# Fitting a helical minibinder to the sheet of a PAS domain

The exposed face of a β-sheet is an awkward place to bind. Its greasy side chains need to be covered, while any polar group buried alongside them needs a hydrogen-bonding partner. Here an 84-residue helical minibinder meets such a surface on a PAS fold-4 domain-containing protein from unclassified Betaproteobacteria. All structures and binding effects below are computed, not measured.

Target sequence: MPILIVDTEGTLIFYNDPAEVILDQRFEETGEMPADEWSGLFAVADEARNPIAQEDRPMMMALSERKPFSRTVWMRCSHREWRHVSITAFPLVGEGGQFLGAQMIFWEV

Starting binder: SEEREKRIEEIAEAVAKKDEPYGKLFSRLMKDLKKKGAMDEALDAVENGDFEKFREIVAKELGSELNQVLNTLILLLKDVIANQ

Computed backbone of the complex, before any changes:
């Protein structure tokens, strides 16, 4: 199951092996990245193929609104093929209720 | 079986009525557990209210990174199962 995790600033701090397949990137090679850097690696479009602004992407909405969001999108890394992807993004809350960031779970559909 | 898969989607729809992203998550978790041969055991755990077993199955087959997201999903599942 493809998983991506960001911190409270939106910094990409982890993605797993299944996510590497969809992203066409290895976490060992990319490492941690600020939000503006990693989000710029991907083109994301709605079902009508219109670009989706960074602040409207499910991960960013989960961070800003601290609520779960789901959306099916077209997503592409660099100049690779478009993938039709279902995204669910969830706020992460630690012990004591502190906001820790967000987790995105996503899969091709 | 078709009957068990229908039951999974009924549970997923009930969860989705409370919180749509968690309904989608449950449906997908069960599809992935099916590919691992663990769907029936996981569904039995949910139906019997054995959510520690459900968490163990998910962590073993799909990864412990899901543990925090499962905390809320399990609360929703408890509510759905209790209201049947």
């Amino acid at each position: 199951m493809p998983i991506l995790i960001v911190d409270t600033e939106g910094t990409l701090i982890f993605y797993n092996d299944p996510a590497e397949v969809i992203l066409d990137q290895r976490f060992e090679e990319t490492g941690e990245m600020p939000a503006d850097e990693w989000s710029g690696l991907f083109a994301v479009a709605d079902e009508a193929r219109n670009p989706i602004a960074q602040e409207d992407r499910p991960m960013m909405m989960a961070l800003s609104e601290r609520k779960p969001f789901s959306r099916t999108v077209w997503m592409r890394c660099s100049h690779r093929e478009w993938r039709h992807v279902s995204i669910t993004a969830f706020p992460l809350v630690g012990e004591g209720g502190q906001f820790l960031g967000a987790q995105m779970i996503f899969w091709e559909v | 079986s078709e009957e068990r898969e229908k039951r999974i989607e009924e549970i997923a729809e009930a969860v989705a009525k409370k919180d749509e992203p968690y309904g989608k998550l449950f449906s997908r978790l069960m599809k992935d557990l099916k590919k691992k041969g663990a769907m029936d055991e996981a569904l039995d755990a949910v139906e019997n209210g054995d959510f520690e077993k459900f968490r163990e199955i998910v962590a073993k087959e799909l990864g412990s990174e899901l543990n925090q997201v499962l905390n809320t999903l399990i609360l929703l599942l408890k509510d759905v199962i209790a209201n049947q």

In the starting model, binder helix 2 runs from target P68 across F90 to W107 and M1, while helix 5 meets target I3, F14, L92, V93 and Q103. Each mutant is compared with its parent, the best design so far. Mutations are always in the binder, and the target's residues are labeled as such.

## E20D + K24Y + L29K

The predicted outcome of E20D + K24Y + L29K is a large loss of binding. In the parent, E20 grazes target S70, K24 hydrogen-bonds to it, and L29 rests on target M1. The mutant cannot be placed reliably, though losing a flexible hydrogen-bond donor and putting charge beside methionine are both plausible costs.

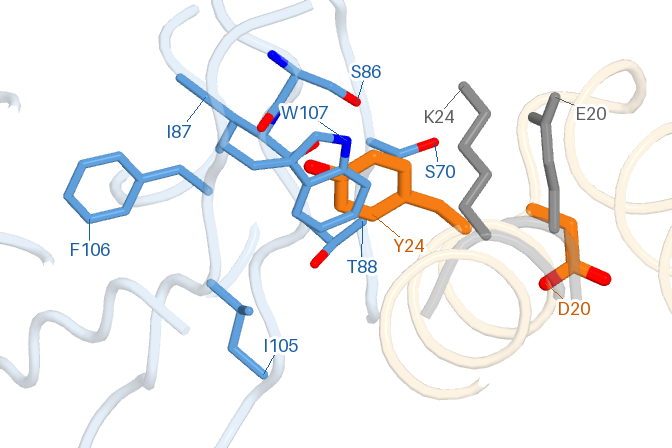
K24Y and E20D overlaid on the parent's pose near target S70, T88 and W107, with old side chains gray, new ones orange and target residues blue. Each close-up shows one of several predicted models, with close polar atoms joined by dashes; only those that persist from model to model count as bonds in the text.

## L29S + E65D + L66F

With L29S + E65D + L66F, predicted affinity falls sharply. In the parent, E65 lies against target F14, and L66 nestles among target M1, I3 and I105. No dependable pose emerges. Serine and aspartate offer less packing surface, and phenylalanine may crowd the space that leucine fills.

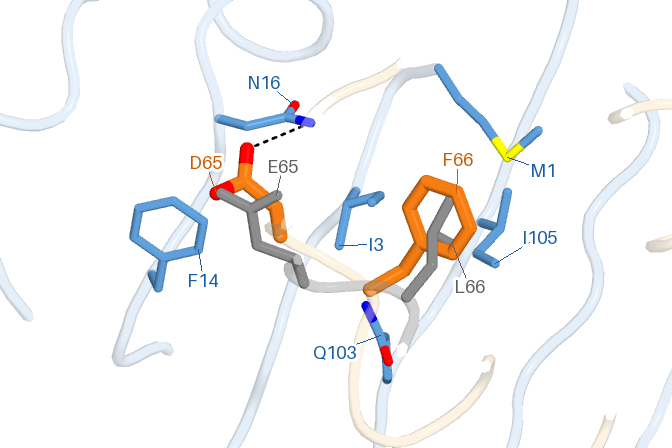
E65D and L66F near target I3, F14 and I105.

## P21E + L29V + E65D + Q68W

Modeling suggests that, upon P21E + L29V + E65D + Q68W, the binder loses affinity. Its position becomes uncertain, but glutamate would bring charge to proline's place against target P68 and F90. Tryptophan also removes the amide of Q68, a residue that hydrogen-bonds to the backbone of target V93.

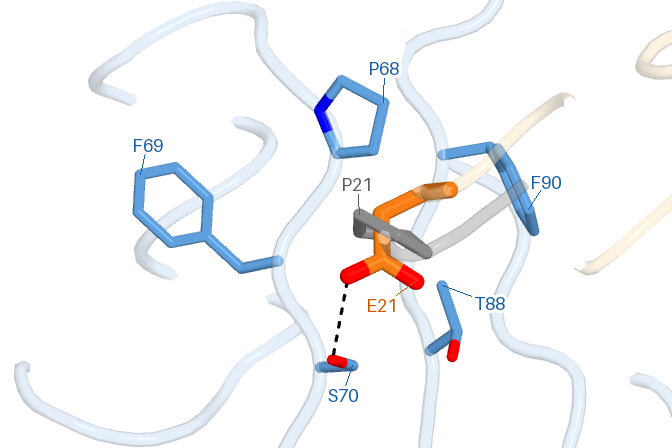
P21E near target P68, F69 and F90.

## R28P + E65K + L66F + Q68E

The computed effect of R28P + E65K + L66F + Q68E is strongly detrimental, and the starting design remains the parent. R28 lies along target M1 and W107, and proline here could distort helix 2. With three changes in helix 5 as well, and no trustworthy pose, the cause stays open.

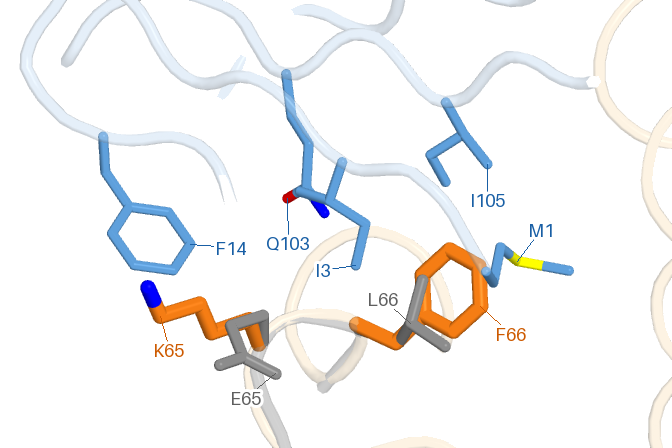
E65K and L66F overlaid on the parent's pose near target I3, F14 and Q103.

## P21A + D32E + Q68N

The predicted outcome of P21A + D32E + Q68N is an improvement, making this mutant the parent. A21 keeps target P68 and F90 but releases F69 and S70, and binder D19 now reaches target P68. E32 still touches target M1. The shorter N68 retains both the contact with target L92 and the hydrogen bond to the target V93 backbone. Alanine may suit the helix better than proline, although none of the mutations is isolated.

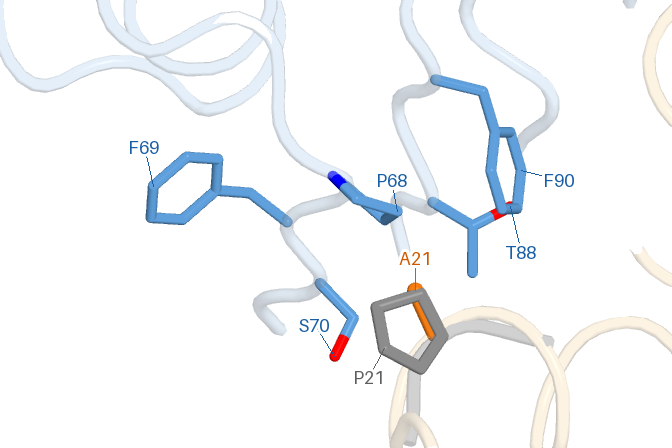
P21A beside target P68 and F90.

## Y22W + K24I

With Y22W + K24I, modeled affinity drops steeply, and no reliable placement is found. Y22 sits against target P68 and F90, where a larger ring may not fit. Isoleucine also puts a purely nonpolar group where K24 meets the polar target S70.

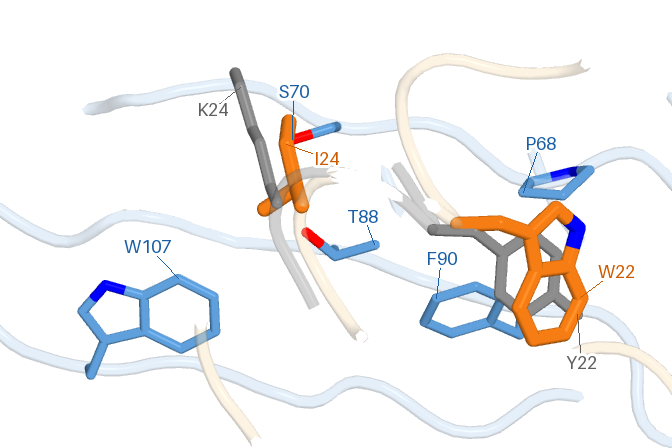
K24I and Y22W near target P68, S70 and F90.

## E20P + R28Y + V69I

Modeling suggests that, upon E20P + R28Y + V69I, the binder loses much of its affinity. Y28 keeps target M1 and W107 and adds I105, while L66 gains target M1. However, both I69 and L25 are out of touch with target I105, and P20 and D19 lose their holds on the target. These exchanges do not clearly explain so large a loss.

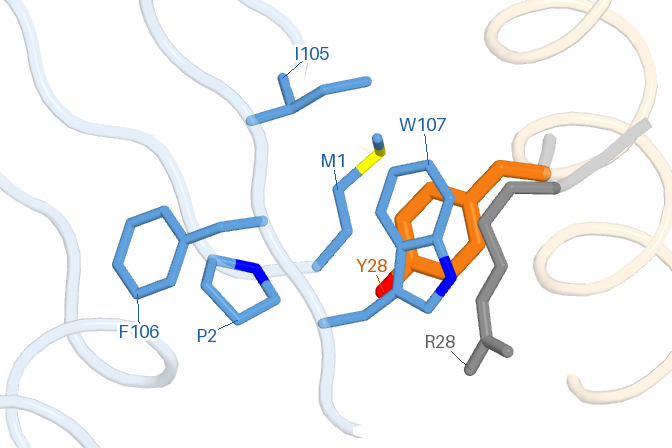
R28Y near target M1, I105 and W107.

## E20P + E32K

The predicted effect of E20P + E32K is highly unfavorable, with no credible pose. E20 only brushes target S70, so proline may matter more for the backbone than for contacts. Lysine reverses the charge beside target M1, whose amino terminus could repel it.

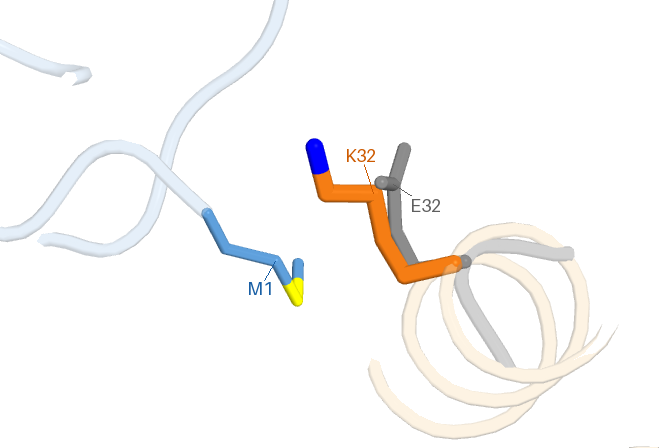
E32K overlaid on the parent's pose beside target M1.

## A21I + E32F

For A21I + E32F, the computed outcome is a large loss, and the parent stands. The binder's position is again unresolved. Branched isoleucine may be too bulky where A21 meets target P68 and F90, and phenylalanine removes the acid next to target M1.

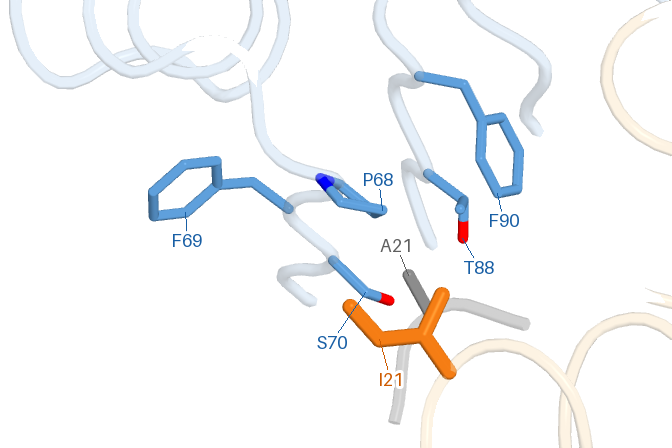
A21I near target P68 and F90.

## E2P + R28D + V69I + L75K

With E2P + R28D + V69I + L75K, predicted affinity rises, and all four are carried forward. Positions 2 and 75 make no lasting target contact, before or after. D28 gives up target M1 but keeps W107, which E32 now also reaches, and L66 gains target M1. I69 stays on target F90, though positions 25 and 69 lose target I105 and D19 leaves target P68.

Several of these shifts also accompanied E20P + R28Y + V69I, so they cannot explain the gain alone. An acid near the indole NH of target W107 is one possible advantage.

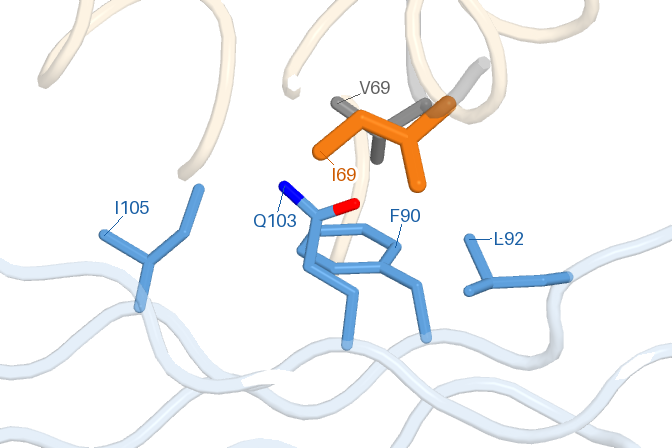
V69I near target F90, L92 and I105.

## D19Y + I69N

Modeling suggests that D19Y + I69N costs the binder a great deal of affinity, leaving no well-defined pose. D19 is a loop residue that scarcely reaches target P68. I69 covers target F90, and a polar amide is probably a poor substitute against that ring.

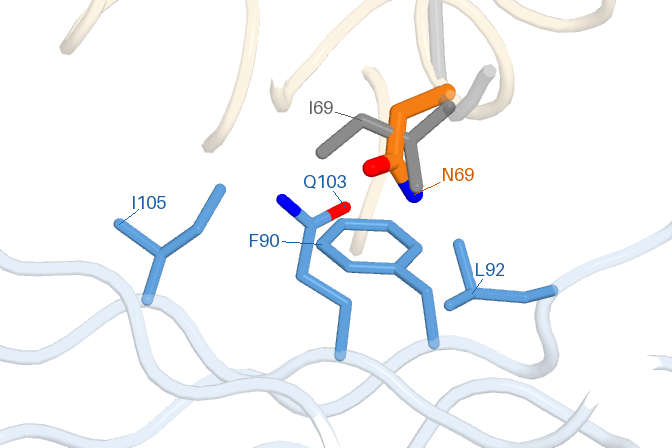
I69N near target F90 and L92.

## L29I + E32K

The computed effect of L29I + E32K is severely detrimental. In the parent, both residues touch target M1, and E32 also meets target W107. The mutant has no convincing placement. Isoleucine preserves the greasy character, so the charge reversal is the likelier suspect, though it again has a companion.

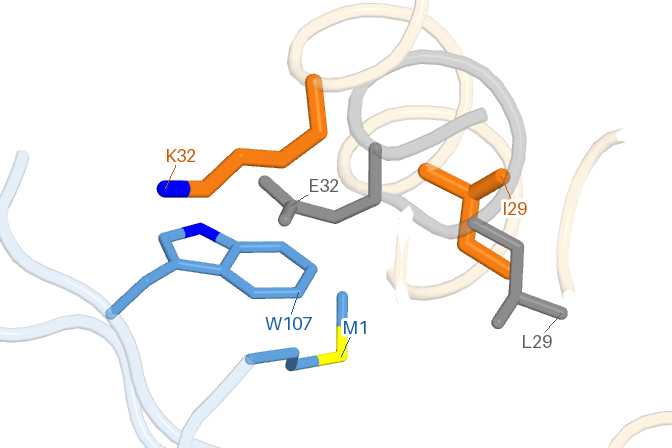
E32K and L29I near target M1 and W107.

## K24H + D28V + L29W

The predicted outcome of K24H + D28V + L29W is a large loss, with the pose uncertain. Histidine may not reach target S86, the hydrogen-bond partner of K24 in this parent. Valine removes the acid beside target W107, and tryptophan could crowd target M1.

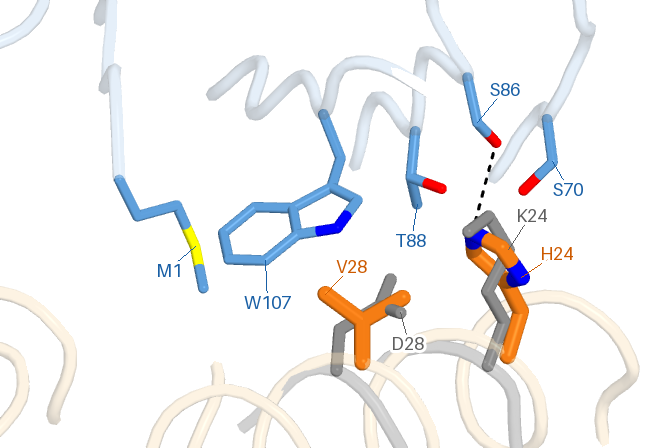
K24H and D28V near target S86 and W107.

## D28N + E65K + I69W

With D28N + E65K + I69W, expected affinity plunges, and the binder is not reliably placed. Asparagine neutralizes the charge beside target W107, and lysine reverses it beside target I3 and F14. Tryptophan may overfill the space that I69 occupies against target F90.

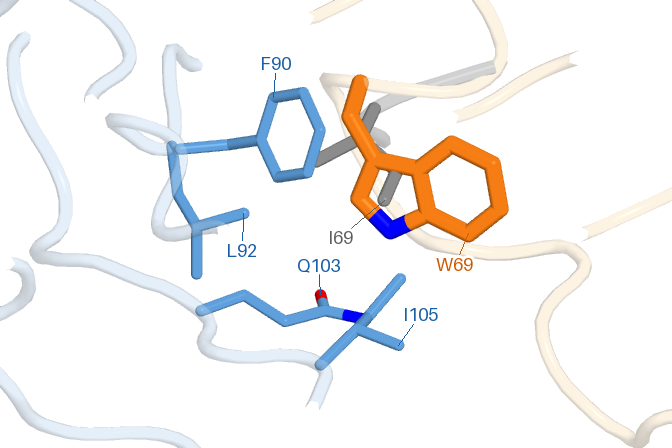
I69W overlaid on the parent's pose near target F90, L92 and I105.

## L29I + E65Q

Modeling suggests that, upon L29I + E65Q, the binder gains affinity, so this mutant becomes the parent. I29 keeps the contact with target M1. Q65 retains target I3 and F14, adds target I5, and preserves its own backbone hydrogen bond to target Q103. A neutral amide should be easier to bury among these nonpolar residues than a carboxylate, though the two mutations share the credit. Isoleucine's presence here also strengthens the suspicion of E32K.

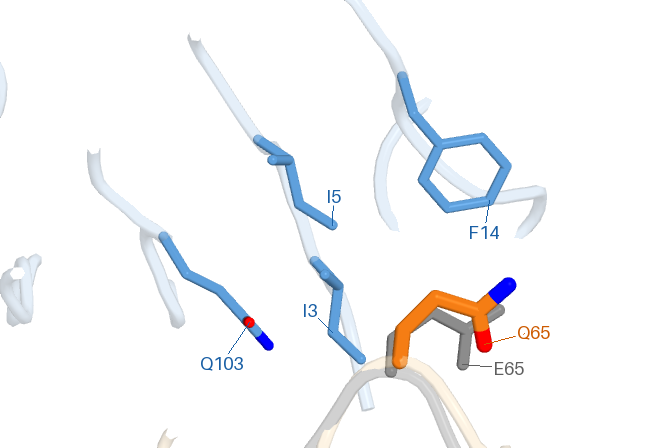
E65Q among target I3, I5, F14 and Q103.

## D28Q + E32Q

The predicted effect of D28Q + E32Q is strongly unfavorable. In this parent, D28 hydrogen-bonds to target W107. Q28 still touches that residue but loses the bond, and Q32 keeps only target M1. K24 gains a hydrogen bond to target S70, while I29 slips off target M1 and Q65 off target I3. The two acids may together help to seat the binder.

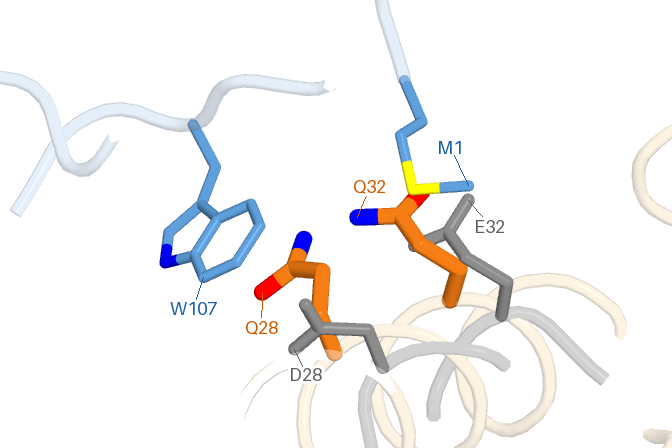
D28Q and E32Q beside target M1 and W107.

## D28I + L66N

The computed outcome of D28I + L66N is a large loss, with no dependable pose, and the parent is kept. Isoleucine cannot supply the side-chain hydrogen bond to target W107, and asparagine puts a polar group where L66 covers target M1 and I3.

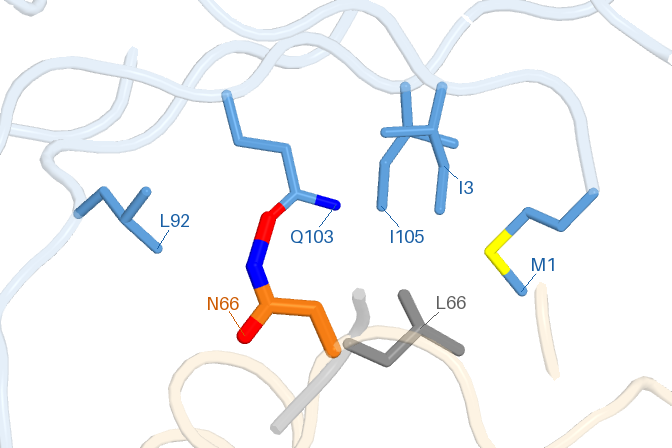
L66N near target M1, I3 and I105.

## What the target asks of a binder

The best design is the L29I + E65Q mutant, which also carries E2P, P21A, R28D, D32E, Q68N, V69I and L75K. Its modeled interface is confident, and it is predicted to bind far better than the starting design.

Final binder: SPEREKRIEEIAEAVAKKDEAYGKLFSDIMKELKKKGAMDEALDAVENGDFEKFREIVAKELGSQLNNILNTLIKLLKDVIANQ

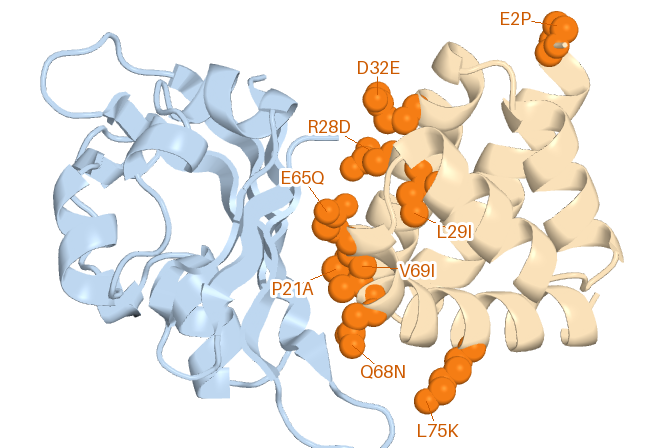
The final complex, with the target pale blue, the binder pale orange and side chains that differ from the start as orange spheres.

The predictions favor a snug, largely nonpolar center. Small A21 and aromatic Y22 meet target P68 and F90, and aliphatic L25 and I69 also cover target F90. I29, L62 and L66 gather around target M1, with L66 reaching target I3.

Around that center, they favor specific polar groups: acids at 28 and 32 beside target W107, neutral glutamine at 65 against target I3, I5 and F14, and asparagine at 68 bonding to the target V93 backbone.

They disfavor mutants with larger rings at 22, 29, 66 or 69, polar residues at 29, 66 or 69, lysine at 32 or 65, proline at 20 or 28, or loss of the acid pair. Because every mutation came with others, these are inferences from combinations rather than rules for single residues.